A nanobody against the sulfur reduction protein DsrE

The starting design is a nanobody that rests all three of its binding loops on the sulfur reduction protein DsrE from Actinomycetota. Every structure and binding outcome here is computed rather than measured.

The target sequence is: MSETLLFCNSHGADDPERATVPFIAAATAAVSGRTAVVVCTVEAVNLGVPGVADGIEEQGMPPLGDLVRQFTDAGGEIWLCSACALKRDITGDMELVPGATIVGAARIVEALTEGRAITLA

The starting nanobody is: QVQLQESGGGTVQPGGSLKLSCSAAPEIASRIRLAGWFRQAPGQEREFVAGIRWRKGDTYYADSVKGRFTISRDNAMNAVYLQMNSVKAEDTAVYYCAARLFYGGKMEEKFIAYWGQGTQVTVSS

In silico complex, binder last:
């Protein structure tokens, strides 16, 4: 059983480069057959809202929307911290991007202790 | 076809008041998280004027209009308003209603999901 790779991301529209780097790595991992999750906190939870990632592109990097689709098409999961999401008016009745779910702190902590947590930017 | 519809533009004397309205089509209203106004004067770039948090009513203003303009919303009508008081010649512009699908950060033009057609405000000399 391969261990789950958990890519931590706290940026979205506020910092396109820092939002993009975790997804470059996560998409690569998922496409290579690894079990991968992007854990979104703070500003990154807005990436779970349809259309938001499509508006984010750092010059010299792939468009974030394309990376998100590549990641989830390959079976990657996007976890949105529930407290951060609620603070930003993201609720469980909303349509989210495919592969995204709102996840509480207890599940996030459990996953981070059992898998491999990765912070790249 | 029209997702955001502005009204209320026109001519106003310096120091006067004018109220702009914008209604959101029902099919987009549930997706809006931040709504507001931008403006573009002749020969200038379009600039942020005011924004309002769709669900909770928090308001945000450009420094140039703070204290003079008030943004508000009506949840039942899916509408957002801009009350323009103490208007100046510099406020002459086309005013655009704008809506964004997420809350947080600055209301930057590149993240606007829906734009109105624009309504002219002219402050007469």
């Amino acid at each position: 059983m391969s261990e789950t790779l958990l890519f931590c991301n706290s940026h979205g529209a506020d910092d396109p480069e820092r939002a993009t780097v975790p997804f470059i790595a996560a998409a690569t991992a998922a496409v290579s057959g690894r079990t991968a999750v992007v854990v979104c906190t703070v500003e990154a939870v807005n990436l779970g809202v349809p259309g938001v990632a499509d508006g984010i592109e750092e010059q010299g990097m792939p468009p974030l929307g394309d990376l998100v689709r590549q990641f989830t098409d390959a079976g990657g999961e996007i976890w949105l911290c529930s407290a951060c999401a609620l603070k930003r008016d993201i609720t469980g009745d909303m349509e989210l991007v495919p592969g995204a779910t709102i996840v509480g702190a207890a599940r996030i902590v459990e996953a981070l202790t059992e898998g491999r947590a990765i912070t790249l930017a | 076809q029209v997702q955001l519809q502005e009204s209320g533009g026109g001519t106003v004397q310096p120091g006067g008041s004018l109220k702009l309205s914008c209604s959101a089509a029902p099919e987009i209203a549930s997706r809006i998280r931040l709504a507001g106004w931008f403006r573009q004067a002749p020969g200038q770039e379009r600039e942020f004027v005011a924004g309002i948090r769709w669900r909770k009513g928090d308001t945000y203003y450009a420094d140039s209009v703070k204290g003079r303009f008030t943004i508000s919303r009506d949840n039942a009508m899916n509408a957002v308003y801009l009350q323009m008081n103490s208007v100046k010649a510099e406020d002459t512009a086309v005013y655009y209603c704008a809506a964004r699908l997420f809350y947080g950060g600055k209301m930057e033009e590149k993240f606007i999901a829906y734009w109105g057609q624009g309504t002219q405000v002219t402050v007469s000399s």

Numbering runs sequentially along each chain, without an antibody scheme. Three binder arginines gather around the target's loop residue Asp89. Arg33 in CDR1 hydrogen-bonds to its backbone and lies against Met94. In CDR2, Arg55 leans on Asp89, while Arg53 forms a salt bridge with it and hydrogen-bonds to the backbone of Lys87. From CDR3, Phe102 nestles against the target's Ala13, Asn46 and Val52, Tyr103 makes a backbone hydrogen bond to Asn46, and Phe111 covers Ala13, Gly55 and Ile56. Each mutant of the binder is built from and compared with the best design so far, called the reference.

What happens if we change arginine 33 to glycine and leucine 101 to phenylalanine? Predicted affinity falls sharply, and the starting design remains the reference. Glycine has no side chain to reach the target's Asp89 and Met94, and a bulky ring replaces a CDR3 leucine that only grazes Val49 and Pro50. Either could be responsible, and the mutant has no reliable pose to inspect.

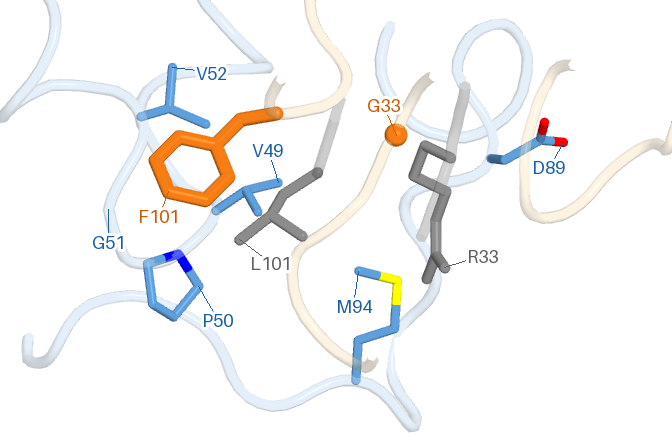
Arginine 33 to glycine and leucine 101 to phenylalanine, with old side chains gray, new ones orange, and target residues including Val49, Pro50, Asp89 and Met94 blue. Dashes in these pictures mark polar contacts in a single prediction; only those that persist from model to model count as bonds in the text.

How about arginine 55 to aspartate with glycine 105 to arginine? This mutant ranks far lower and is dropped. Its placement is uncertain, but an aspartate beside the target's Asp89 would bring like charges together, and arginine may not fit where CDR3's Gly105 brushes Glu43.

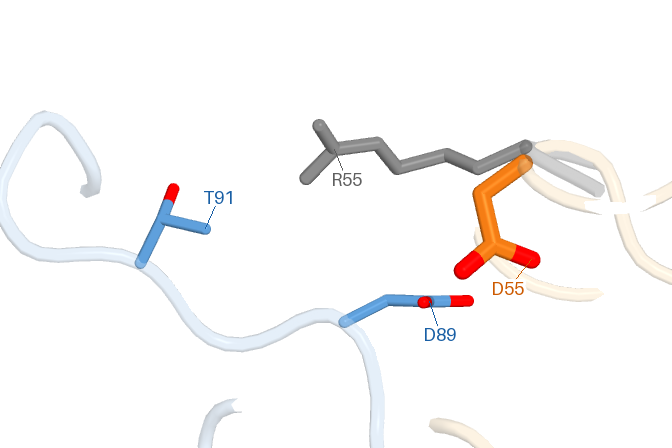
Arginine 55 to aspartate, laid onto the reference pose near target Asp89 and Thr91.

What follows from changing glutamate 108 to serine and phenylalanine 111 to tyrosine, both in CDR3? Computed binding goes up, and this mutant becomes the reference. Position 108 has no lasting target contact in either form. Tyr111 gives up the target's Gly55 and Ile56 but stays against Ala13 and hydrogen-bonds to its backbone. The added hydroxyl is a plausible source of the gain, though the pair does not isolate it.

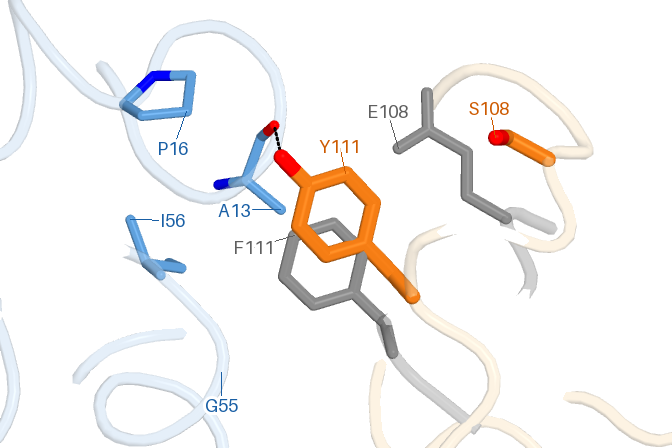
Phenylalanine 111 to tyrosine and glutamate 108 to serine, with target Ala13, Gly55 and Ile56.

Where does leucine 101 to asparagine, with tyrosine 111 to phenylalanine, leave us? The ranking is about the same, so the reference stands. Asn101 meets the target's Val49 and hydrogen-bonds to the backbone of Pro50, while binder Arg33 gains packing against Asp89. Phe111 loses the bond to Ala13 and recovers Gly55 and Ile56. These effects may cancel, or each may be small.

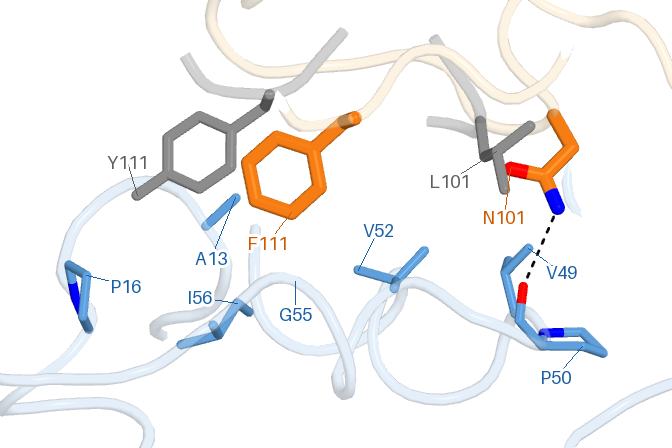
Leucine 101 to asparagine and tyrosine 111 to phenylalanine, with target Ala13, Val49, Pro50 and Ile56.

What if we change phenylalanine 102 to methionine and tyrosine 103 to serine? We get a much poorer predicted binder and keep neither substitution. No dependable pose emerges. Flexible methionine may be a poor substitute for the flat ring against the target's Ala13, Asn46 and Val52. Serine could still make a backbone bond to Asn46, but may support the loop less well.

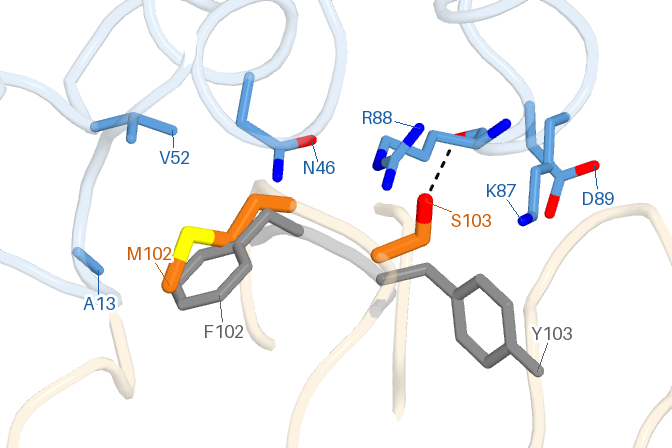
Phenylalanine 102 to methionine and tyrosine 103 to serine, with target Ala13, Asn46, Val52 and Arg88.

And phenylalanine 102 to glutamate with tyrosine 103 to valine? Computed binding goes down steeply, leaving the reference unchanged. The new contacts cannot be established, but glutamate would press a charge against the target's nonpolar Ala13 and Val52, and branched valine might disturb the backbone that bonds to Asn46.

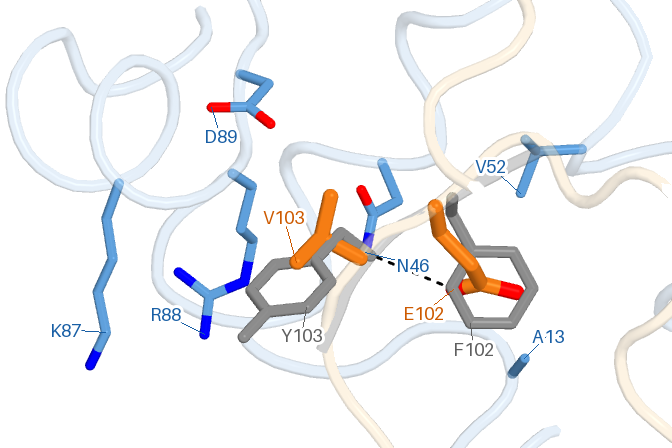
Phenylalanine 102 to glutamate and tyrosine 103 to valine, with target Ala13, Asn46, Val52 and Arg88.

What do lysine 56 to arginine and tyrosine 111 to phenylalanine do together? Predicted affinity holds about level, and neither is carried forward. In CDR2, Lys56 hardly reaches the target's Asp89, whereas Arg56 forms a salt bridge with it. Phe111 again trades the Ala13 hydrogen bond for Gly55 and Ile56. The bridge may offset that trade, or add little at an aspartate already surrounded by arginines.

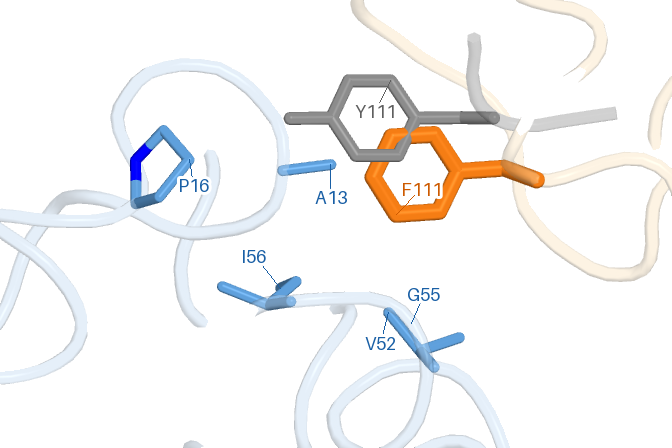
Tyrosine 111 to phenylalanine, with target Ala13, Gly55 and Ile56.

How does arginine 33 to tyrosine fare alongside tyrosine 103 to glutamate? The mutant ranks much lower and is set aside, with no trustworthy pose. It removes the arginine that bonds to the target's Asp89 and replaces a ring near Asn46 with an acid. Both changes make the binder more negative, which may suit the Asp89 region poorly.

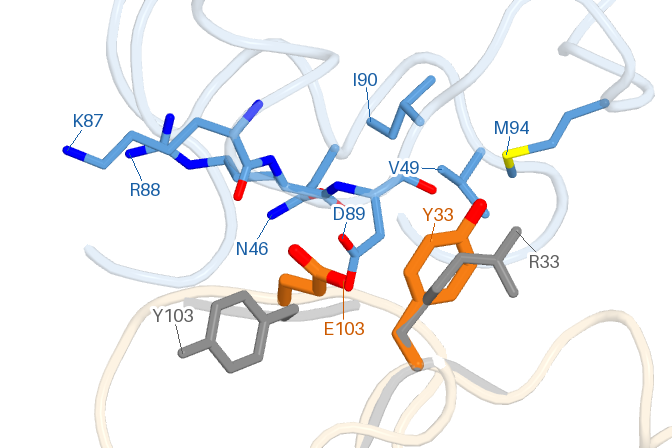
Arginine 33 to tyrosine and tyrosine 103 to glutamate, laid onto the reference pose near target Asn46, Asp89 and Met94.

What would you expect from arginine 33 to histidine with glycine 105 to arginine? Predicted affinity falls a long way, and the reference stays. The binding geometry is unresolved. Histidine may be too short to reproduce arginine's contacts with the target's Asp89 and Met94. Arg105 could in principle pair with Glu43, but the loop may need glycine's small size or flexibility.

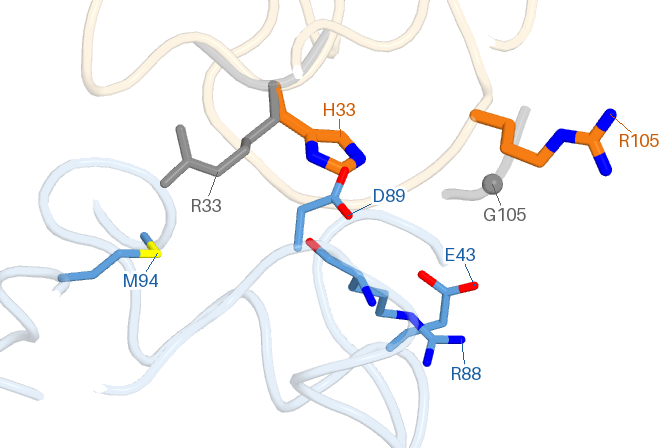
Arginine 33 to histidine and glycine 105 to arginine, laid onto the reference pose near target Glu43, Asp89 and Met94.

What about lysine 56 to arginine with phenylalanine 102 to arginine? This is a far poorer predicted binder, and it is discarded. Although it cannot be placed with confidence, Arg56 is tolerated in an earlier mutant, so suspicion falls on position 102. There a charged chain replaces the ring lying against the target's Ala13, Asn46 and Val52.

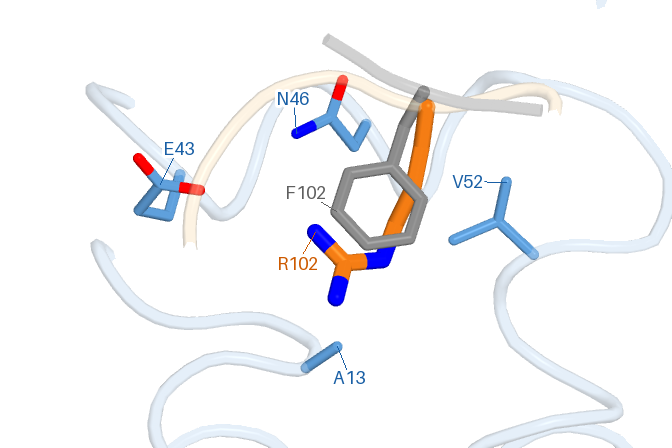
Phenylalanine 102 to arginine, with target Ala13, Glu43, Asn46 and Val52.

What comes of arginine 33 to phenylalanine with leucine 101 to asparagine? The modelled interface improves greatly, giving a new reference. Phe33 forfeits the hydrogen bond to the target's Asp89 but lies across Val49, Asp89 and Met94. Asn101 settles against Val52, where leucine only skims Val49, Pro50 and Val52. A hydrophobic ring suits valine and methionine, and Asn101 brings no net gain in its earlier pairing, so Phe33 is the likelier contributor. The two may also work together.

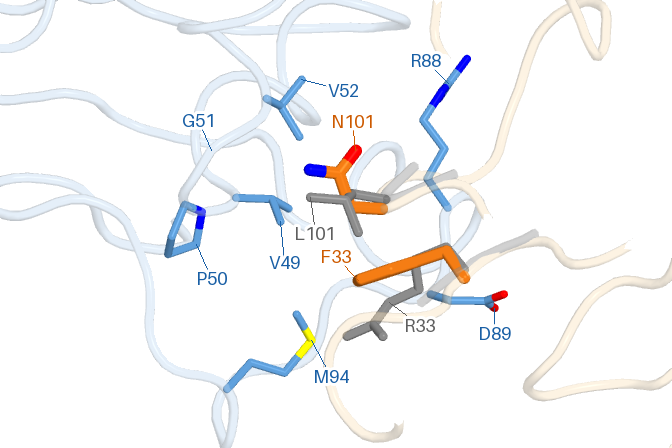
Arginine 33 to phenylalanine and leucine 101 to asparagine, with target Val49, Val52, Asp89 and Met94.

What if we now change phenylalanine 33 to asparagine and asparagine 101 to leucine? Computed binding goes down heavily, so Phe33 and Asn101 stay. There is no convincing pose, but small, polar Asn33 probably cannot span the target's Val49, Asp89 and Met94. Leucine may loosen the contact with Val52, though its presence in earlier references makes it the weaker suspect.

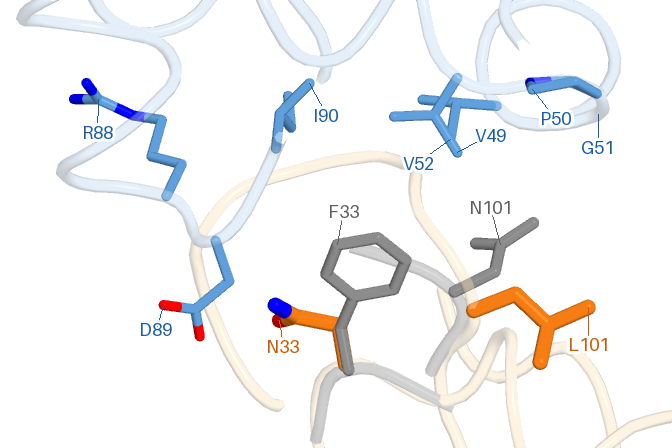
Phenylalanine 33 to asparagine and asparagine 101 to leucine, laid onto the reference pose near target Val49, Val52 and Asp89.

How does the design respond to arginine 55 to lysine and phenylalanine 102 to histidine? The modelled interface deteriorates severely, and both are left behind. Lys55 still rests on the target's Asp89, and His102 keeps Ala13 and Asn46 but loses Val52. That points toward the smaller, more polar ring, although so modest a change in contacts does not fully explain so large a drop.

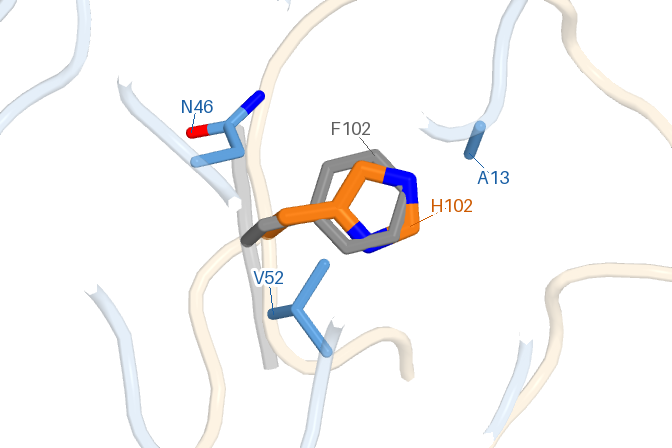
Phenylalanine 102 to histidine, with target Ala13, Asn46 and Val52.

What is the effect of arginine 31 to tyrosine with methionine 107 to isoleucine? Predicted affinity rises, and both enter the reference. Arg31 in CDR1 has no stable partner, whereas Tyr31 lies against the target's Pro50, and aromatic rings often pair well with proline. Position 107 in CDR3 makes no persistent contact before or after. Tyrosine offers the visible explanation, but isoleucine could help indirectly.

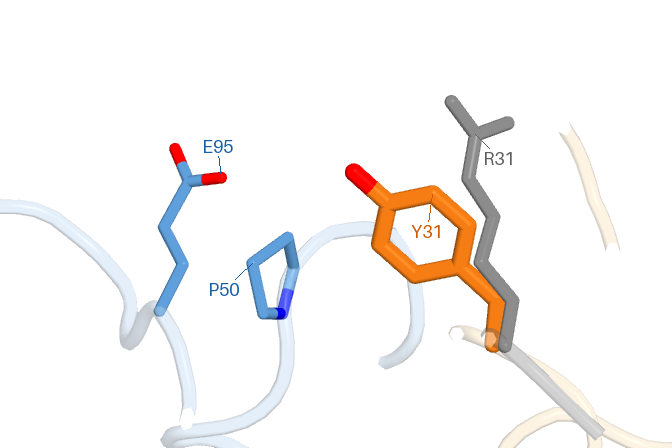
Arginine 31 to tyrosine, with target Pro50 and Glu95.

Where does phenylalanine 102 to leucine with tyrosine 103 to serine land? It ranks far lower and is not kept. In the reference, Tyr103 now leans on the target's Arg88 as well as bonding to Asn46, and serine has no ring to offer there. Leucine stays hydrophobic but may fit Ala13, Asn46 and Val52 less well. Without a credible pose, both explanations remain tentative.

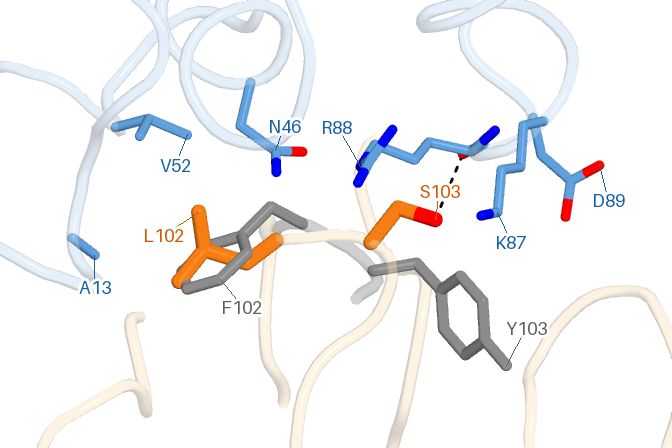
Phenylalanine 102 to leucine and tyrosine 103 to serine, with target Ala13, Asn46, Val52 and Arg88.

What happens with asparagine 101 to phenylalanine and glycine 104 to glutamate? Predicted affinity falls steeply, and the reference holds. How the mutant sits is unclear. A ring may crowd the place where Asn101 meets the target's Val52, and since Gly104 in CDR3 lightly touches Glu43, glutamate there could be repelled.

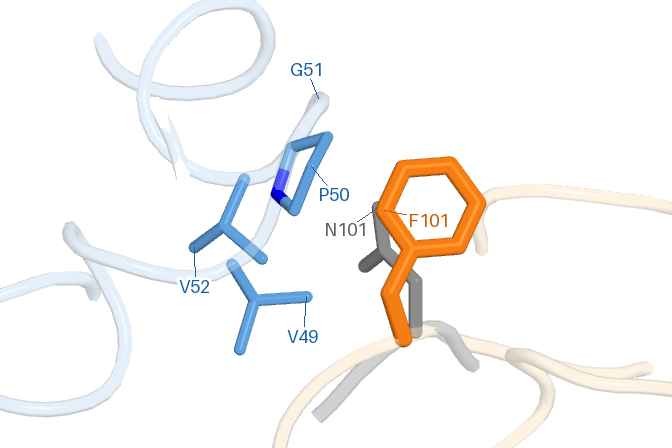
Asparagine 101 to phenylalanine, laid onto the reference pose near target Val49, Pro50 and Val52.

How about serine 108 to glutamate with isoleucine 112 to valine? Computed binding is essentially unchanged, and we keep the reference. Neither CDR3 position engages the target consistently, before or after, which probably explains the tolerance.

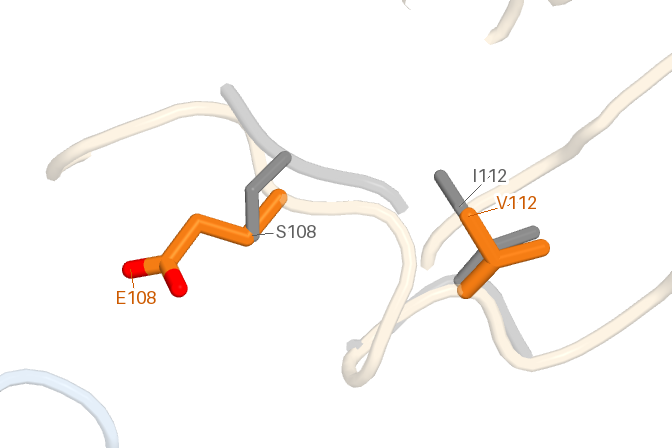
Serine 108 to glutamate and isoleucine 112 to valine, with no target residue near enough to draw.

What do we get from phenylalanine 33 to histidine with arginine 53 to tyrosine? The mutant is a much poorer predicted binder and is not adopted. Its pose is uncertain, but histidine offers less hydrophobic surface to the target's Val49 and Met94. Tyrosine cannot replace the salt bridge to Asp89 and may also lose the bond to Lys87.

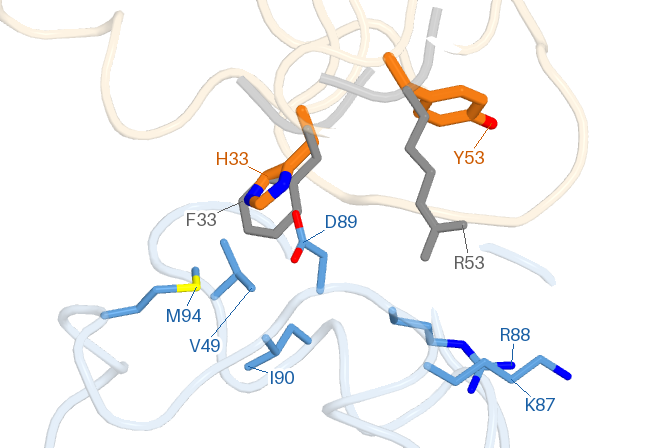
Phenylalanine 33 to histidine and arginine 53 to tyrosine, with target Val49, Lys87, Asp89 and Met94.

The best design overall carries Tyr31, Phe33, Asn101, Ile107, Ser108 and Tyr111. It ranks far higher than the start, and its interface is predicted with confidence.

Its sequence is: QVQLQESGGGTVQPGGSLKLSCSAAPEIASYIFLAGWFRQAPGQEREFVAGIRWRKGDTYYADSVKGRFTISRDNAMNAVYLQMNSVKAEDTAVYYCAARNFYGGKISEKYIAYWGQGTQVTVSS

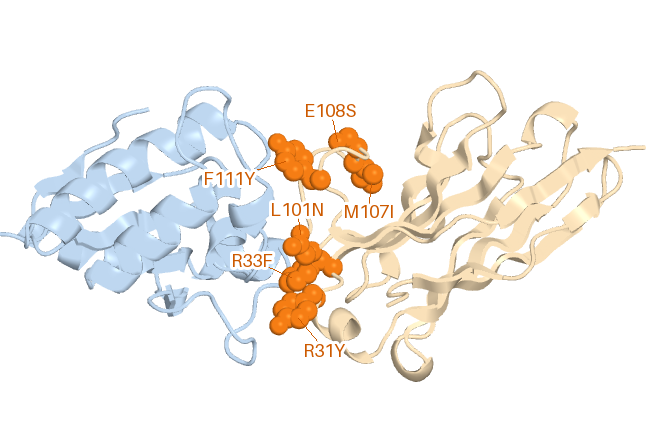
The final complex, with the target pale blue, the binder pale orange, and side chains that differ from the start as orange spheres.

So what does this target want from a binder? The predictions favor aromatic rings on its nonpolar patches: binder Phe33 across Val49 and Met94, Tyr31 on Pro50, and Phe102 against Ala13 and Val52 beside Asn46. They also favor keeping Tyr103 by the target's Asn46 and Arg88, and positive charge around Asp89, supplied by binder Arg53 and Arg55. A compact asparagine suits position 101 alongside Phe33. Position 111 accepts either tyrosine or phenylalanine near the target's Ala13, while 108 and 112 appear tolerant.

The predictions disfavor giving up the rings at 102 and 103, putting glycine, asparagine or histidine at 33, placing a bulky ring at 101, replacing the glycines at 104 and 105 with charged residues, and bringing acids near the target's Asp89 or Glu43. Because the substitutions all come in pairs, each of these single-position preferences is an inference.